The surface this antibody Fv covers is mostly helical, a mix of hydrophobic and charged side chains with a short loop alongside. It belongs to a DUF4351 domain-containing protein from Streptosporangiales.

Target sequence: MASRTYEYKSEFARKYVAEGEARGEARGEARGMAKVILRAMAARGVAVSEEVRERIASCTSIDQLEAWGDRVAFVDSAEELFD

Starting antibody: VH: QVQLVQSGAEVKKPGSSVKVSCKASGGDFSKRSIGWVRQAPGQGLEWVGSVFMGSGKANYARKFQGRVTITADKSSNIAYMELTSLRFEDTAVYYCARLAIGGDPREGGETVGGKDVWGQGTTVTVSS VL: QSALTQPPSASGSPGQSVTISCTGTYNDPGLIRLVSWYQQHAGKVPKLMIFEAKKRPSGVPDRFSGSKSGNTASLTVSGLQAEDEADYYCSSLDLKERAVVFGGGTKLTVL

All structures and binding changes here are computed predictions of each variant's interface, not measurements. Numbering runs sequentially along each chain rather than by an antibody scheme. Antibody residues are marked heavy or light, and unmarked residues are the target's. Each design is compared with its parent, the best design so far.

Is the antibody a worse binder after heavy I101F? No, it is predicted to bind better. In CDR-H3, the isoleucine only grazes D70, whereas phenylalanine settles against M33, V36, I37 and G69. Covering this hydrophobic patch probably outweighs the lost salt bridge from light R33 to E29 and backbone hydrogen bond from heavy G102 to D70. This design becomes the parent.

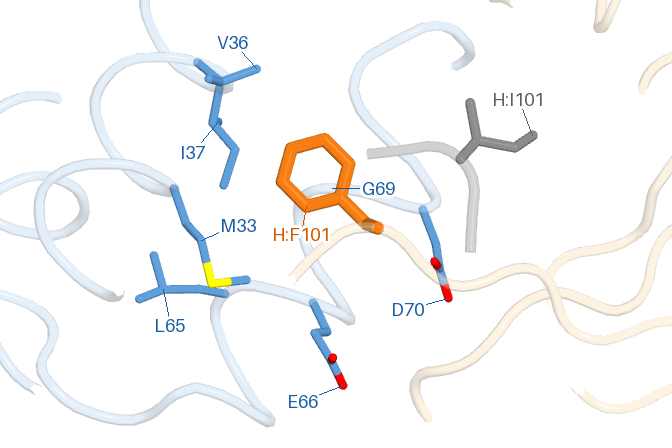
Heavy I101F near M33, V36 and I37, with the old side chain gray, the new one orange and target residues blue. Dashes in these pictures mark polar contacts in a single prediction; the text goes by what most predictions agree on, which may be fewer bonds.

Is binding better after heavy G108D + light L95V + light V100H, or not? Not better: the prediction is about the same. In CDR-L3, the shorter light V95 keeps R44 and A73 but loses A40, while light H100 makes firmer contact with F74. The new CDR-H3 aspartate finds no lasting partner. Small gains and losses may cancel, and the parent stays.

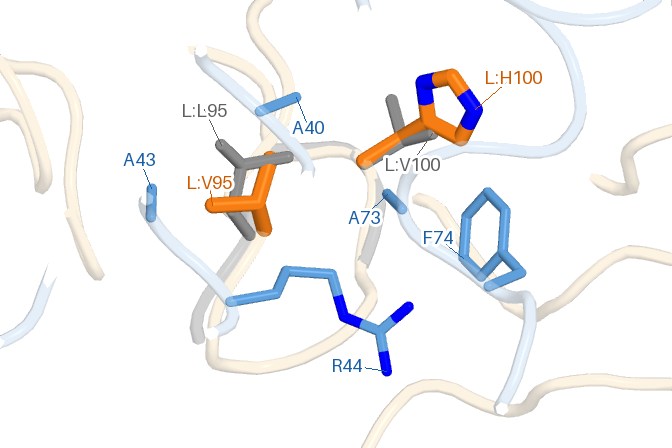
Light L95V + light V100H beside A40, R44, A73 and F74.

Would heavy G103F + light D28S + light K55R + light R98K be a gain or a loss for binding? A predicted loss. Light R55 keeps the lysine's charge but not its salt bridge to E29. Light K98 still pairs with D76 but lacks arginine's hydrogen bond to the F74 backbone. Heavy F103 reaches G69, and light S28 gives up only marginal contacts. The conservative-looking swaps may be the costly ones, though neither is tested alone. Nothing is kept.

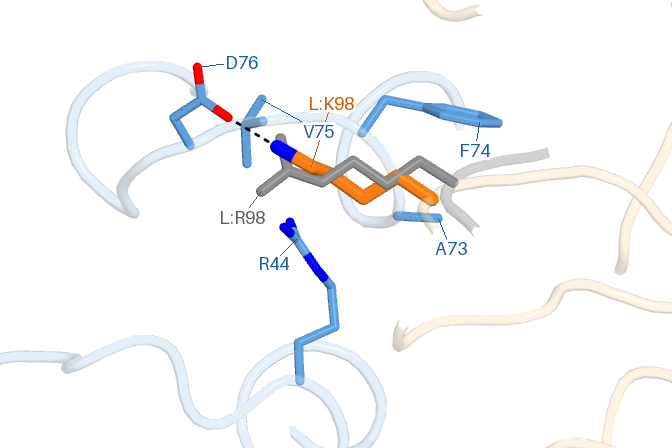
Light R98K near R44, F74 and D76.

Does heavy P105I + heavy G109W + light L93F leave binding unchanged? No, predicted binding drops sharply. In the parent, heavy P105 rests on I62, heavy G109 skims E25 and light L93 lies against A73. Larger side chains could crowd the interface or reshape CDR-H3, but the variant cannot be placed reliably, so the cause is unknown. The parent stands.

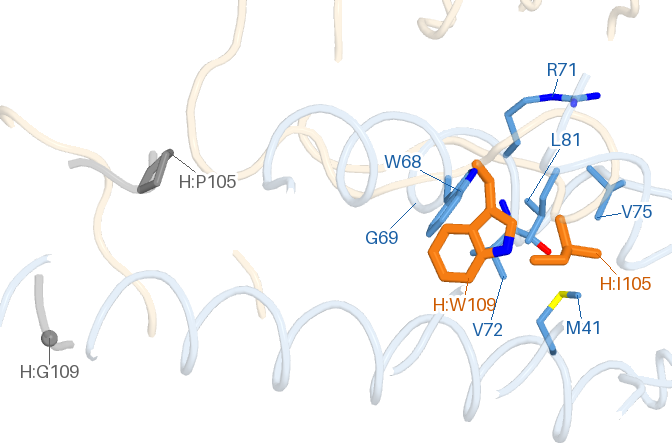
Heavy P105I + heavy G109W laid onto the parent's pose, with W68, R71 and V72 drawn.

How is the thermodynamic favourability of binding affected by heavy D104Y + light E52R? It is predicted to rise. In CDR-L2, light E52 sits near the like-charged E29, and arginine turns that repulsion into a salt bridge. In CDR-H3, an aspartate without a stable partner becomes a tyrosine lying against A26 and E29. Removing negative charge plausibly suits this acidic region. Both mutations carry forward.

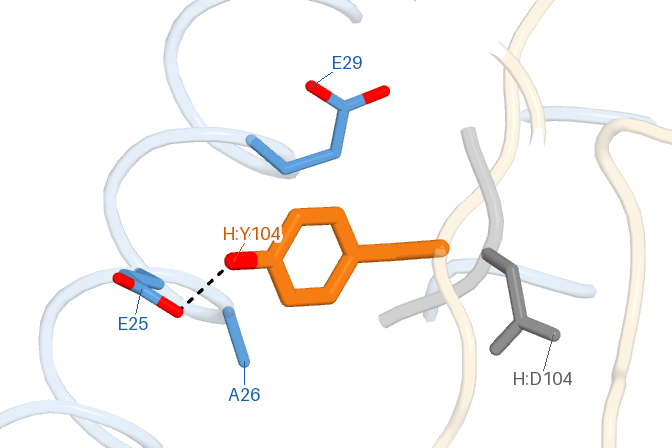
Heavy D104Y beside E25, A26 and E29.

Does heavy G102D + heavy Y104K make a worse binder than the parent? Yes, it is predicted to bind worse. Heavy G102 hydrogen-bonds to E66 through its backbone, while aspartate instead touches M33 and brings negative charge near E29. The lysine pairs with D63 but gives up the tyrosine's packing. That salt bridge apparently cannot cover the losses, and both mutations are dropped.

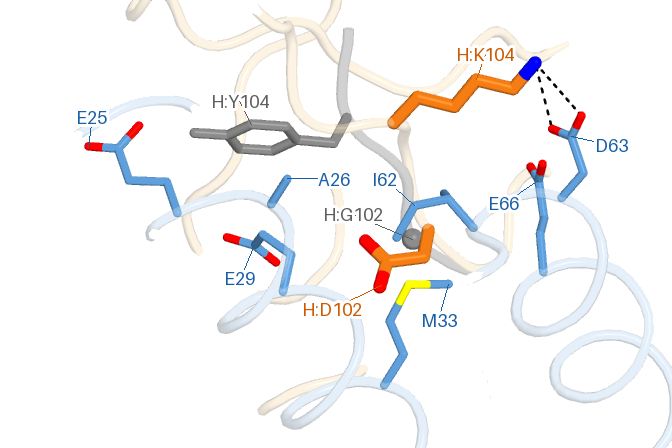
Heavy G102D + heavy Y104K among E29, M33, D63 and E66.

Does binding improve with heavy K57D + light R98H, or not? It does not, and the prediction is far worse. In the parent, both residues hydrogen-bond to the F74 backbone and pair with D76, and heavy K57 also pairs with E80. No dependable complex emerges for the variant, but an acid and a mostly neutral histidine are probably poor partners for this acidic stretch. The parent remains.

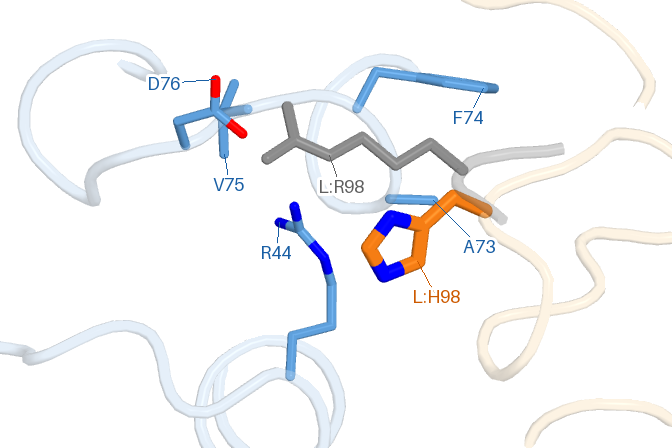
Light R98H near R44, F74 and D76.

Would heavy F101I + light L31F + light L95V be a gain or a loss? A loss in modelled binding. Heavy I101 leaves the hydrophobic patch, light V95 retains R44 but not A40 or A73, and the antibody shifts. Light F31, in CDR-L1, gains V36 and A40 where leucine had no regular contact, apparently too little to compensate. None is retained.

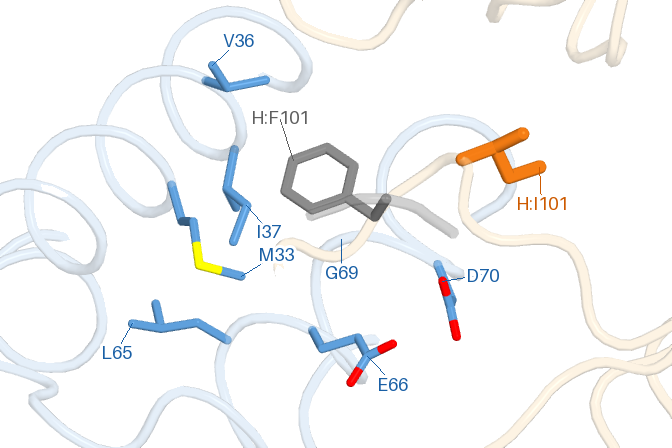
Heavy F101I near M33, V36, I37 and G69.

Does heavy N59M leave binding unchanged? Yes, it is predicted to stay about level. This CDR-H2 residue already touches F74, and methionine adds A73. Nearby, heavy S33 gains a hydrogen bond to D70 while heavy R32 loses its salt bridge there. The trade seems even, so the parent keeps asparagine.

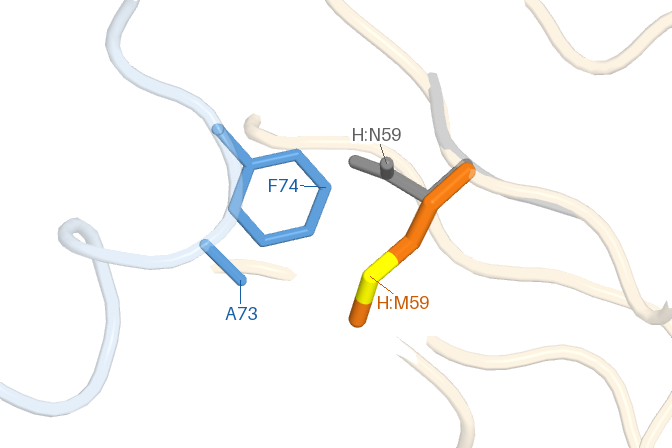
Heavy N59M beside A73 and F74.

What does heavy S50G + heavy F101Y do to the favourability of binding? It falls steeply in the prediction. The tyrosine loses the hydrophobic patch and the backbone hydrogen bond to E66, merely brushing D70. Its hydroxyl may be hard to bury. Heavy position 50 hardly meets F74 before or after, though heavy W47 loses its contact with that ring. This pair alone cannot apportion the blame, and it is discarded.

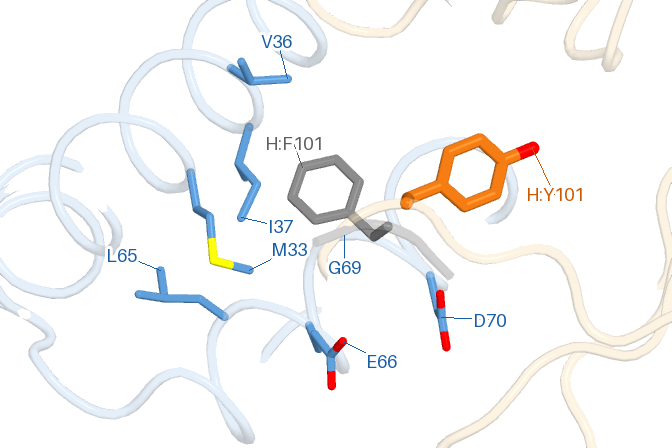
Heavy F101Y with M33, I37, E66 and D70.

Is the antibody a worse binder after light R52E? Yes, weaker binding is predicted. This reversal replaces the salt bridge to E29 with a like-charge encounter, and although light R33 now pairs with E29, that does not make up the difference. As a lone mutation, it shows that light R52 contributes in its own right. The arginine stays.

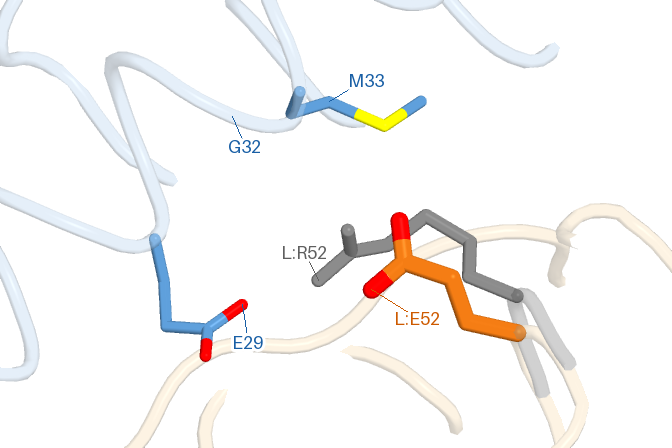
Light R52E near E29, G32 and M33.

Is binding better after heavy F101Y + light R52I + light R98F, or not? No, it is expected to be much worse. The mutations put a hydroxyl on the ring that covers the hydrophobic patch and remove the positive partners of E29 and D76. Disturbing these sites together could explain the result, but there is no trustworthy structure to check. The parent is unchanged.

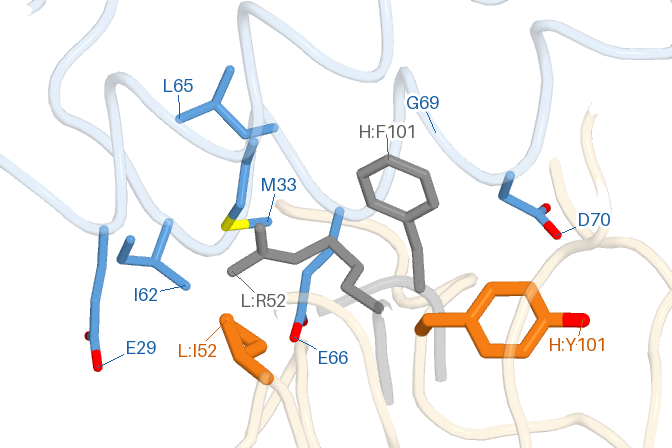
Heavy F101Y + light R52I with E29, M33 and E66.

Would heavy F101Y alone be a gain or a loss? A computed loss of binding. The ring again leaves the patch, only skimming D70 and F74, and the antibody moves, loosening the hold of heavy R32 and heavy S33 on D70. The site seems to suit a ring without a polar tip. The steeper fall when heavy S50G is included suggests that the glycine adds harm in that pairing. Phenylalanine stays.

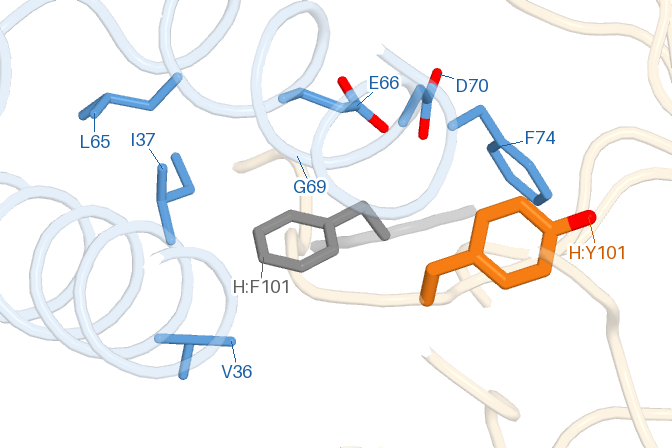
Heavy F101Y with V36, I37, D70 and F74.

Is binding left unchanged by heavy S33K + heavy F101M? No, it is predicted to weaken greatly. The small heavy S33 in CDR-H1 fits against D70 and hydrogen-bonds to it through the backbone. Lysine may be too long there despite its attractive charge, and flexible methionine lacks phenylalanine's flat face. With no reliable placement of the variant, both ideas remain conjecture. Neither mutation is kept.

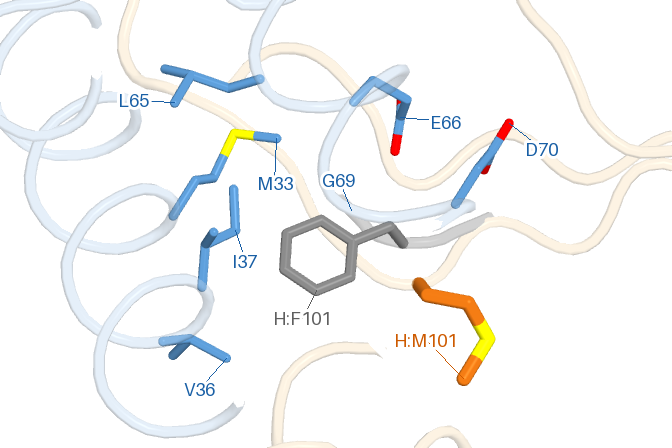
Heavy F101M laid onto the parent's pose near M33, V36 and I37.

How does the favourability of binding respond to heavy R32H + heavy G103F? It is computed to go down. Histidine loses the arginine's salt bridge to D70. Heavy F103 trades glycine's backbone hydrogen bond to E29 for contact with M33, I37, E66 and G69, and the binding position shifts. Heavy F101 already covers that surface in the parent, so another ring may simply compete with it. The parent holds.

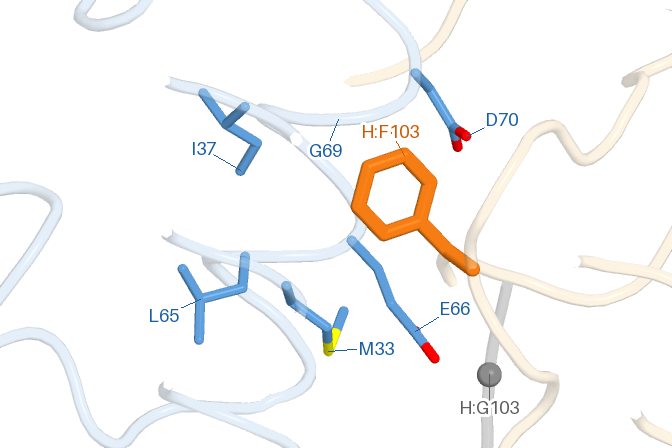
Heavy G103F among M33, I37, E66 and G69.

Does heavy F52H + heavy E107P + light R33Y give a worse binder than the parent? No, its predicted binding is better. Light Y33 keeps the arginine's contact with V36 and adds packing and a hydrogen bond to R39. Heavy P107 rests on A22, which the glutamate only approached, while heavy H52 preserves contact with R71. Closer packing and a stiffer CDR-H3 may both help, but no mutation is isolated. All three carry forward.

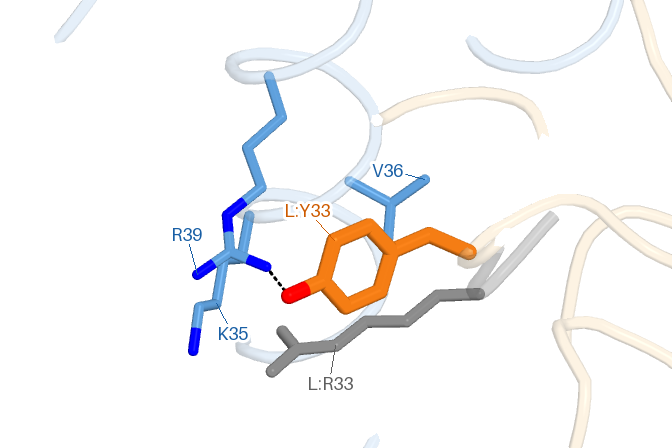
Light R33Y beside K35, V36 and R39.

Is binding better after heavy R106T + light G30V + light L31P + light F51W, or not? Better, yes, according to the prediction. The first three positions make no sustained target contact before or after, and light position 51, in the framework, only grazes E29 with either ring. The contacts do not explain the gain, though a change in loop shape is possible. All four are kept.

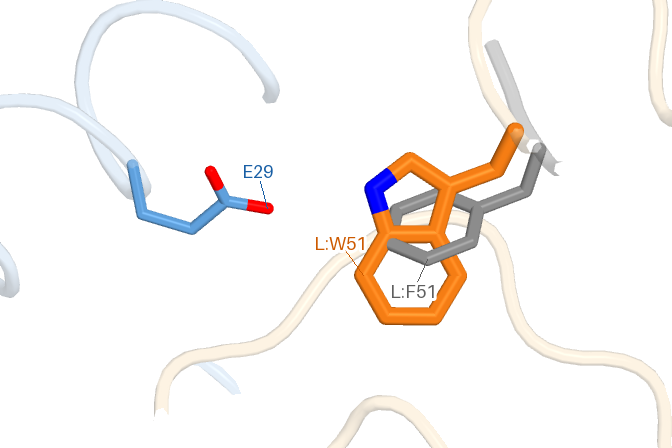
Light F51W near E29.

This last design is the best overall, and it is predicted to bind far better than the starting antibody.

Final antibody: VH: QVQLVQSGAEVKKPGSSVKVSCKASGGDFSKRSIGWVRQAPGQGLEWVGSVHMGSGKANYARKFQGRVTITADKSSNIAYMELTSLRFEDTAVYYCARLAFGGYPTPGGETVGGKDVWGQGTTVTVSS VL: QSALTQPPSASGSPGQSVTISCTGTYNDPVPIYLVSWYQQHAGKVPKLMIWRAKKRPSGVPDRFSGSKSGNTASLTVSGLQAEDEADYYCSSLDLKERAVVFGGGTKLTVL

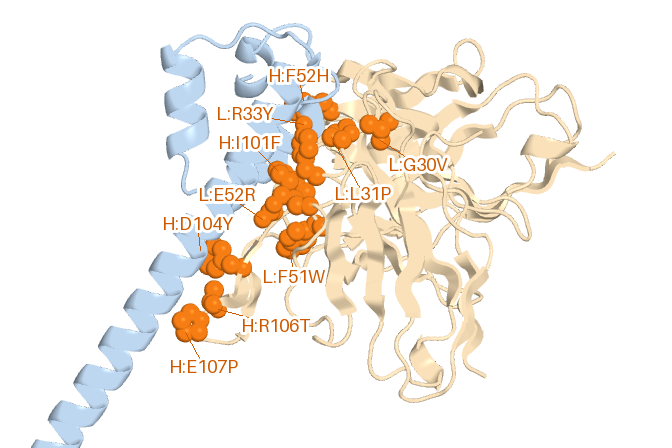
The final complex, with the target pale blue, the antibody pale orange and side chains that differ from the start as orange spheres.

Against this target, the predictions favour a nonpolar ring surrounded by well-matched charges. Phenylalanine at heavy 101 covers M33, V36, I37, L65 and G69, and neither isoleucine nor tyrosine can stand in for it. The acidic residues around it suit positive partners: light R52 for E29, heavy R32 for D70, heavy K57 for D76 and E80, and light R98 for D76. Of these, only light R52 is tested alone.

The favoured design also packs broadly, with heavy W47 and heavy N59 on F74, light L93 and light L95 on A73, light Y33 on V36 and R39, heavy Y104 on A26 and I62, and heavy P107 on A22. The predictions argue against acids facing E29 and against a hydroxyl on the central ring. Less certainly, since those mutations come in groups, they also discourage removing positive charge near D76 or adding bulk at heavy S33 and heavy G103, where small residues let the backbone reach the target.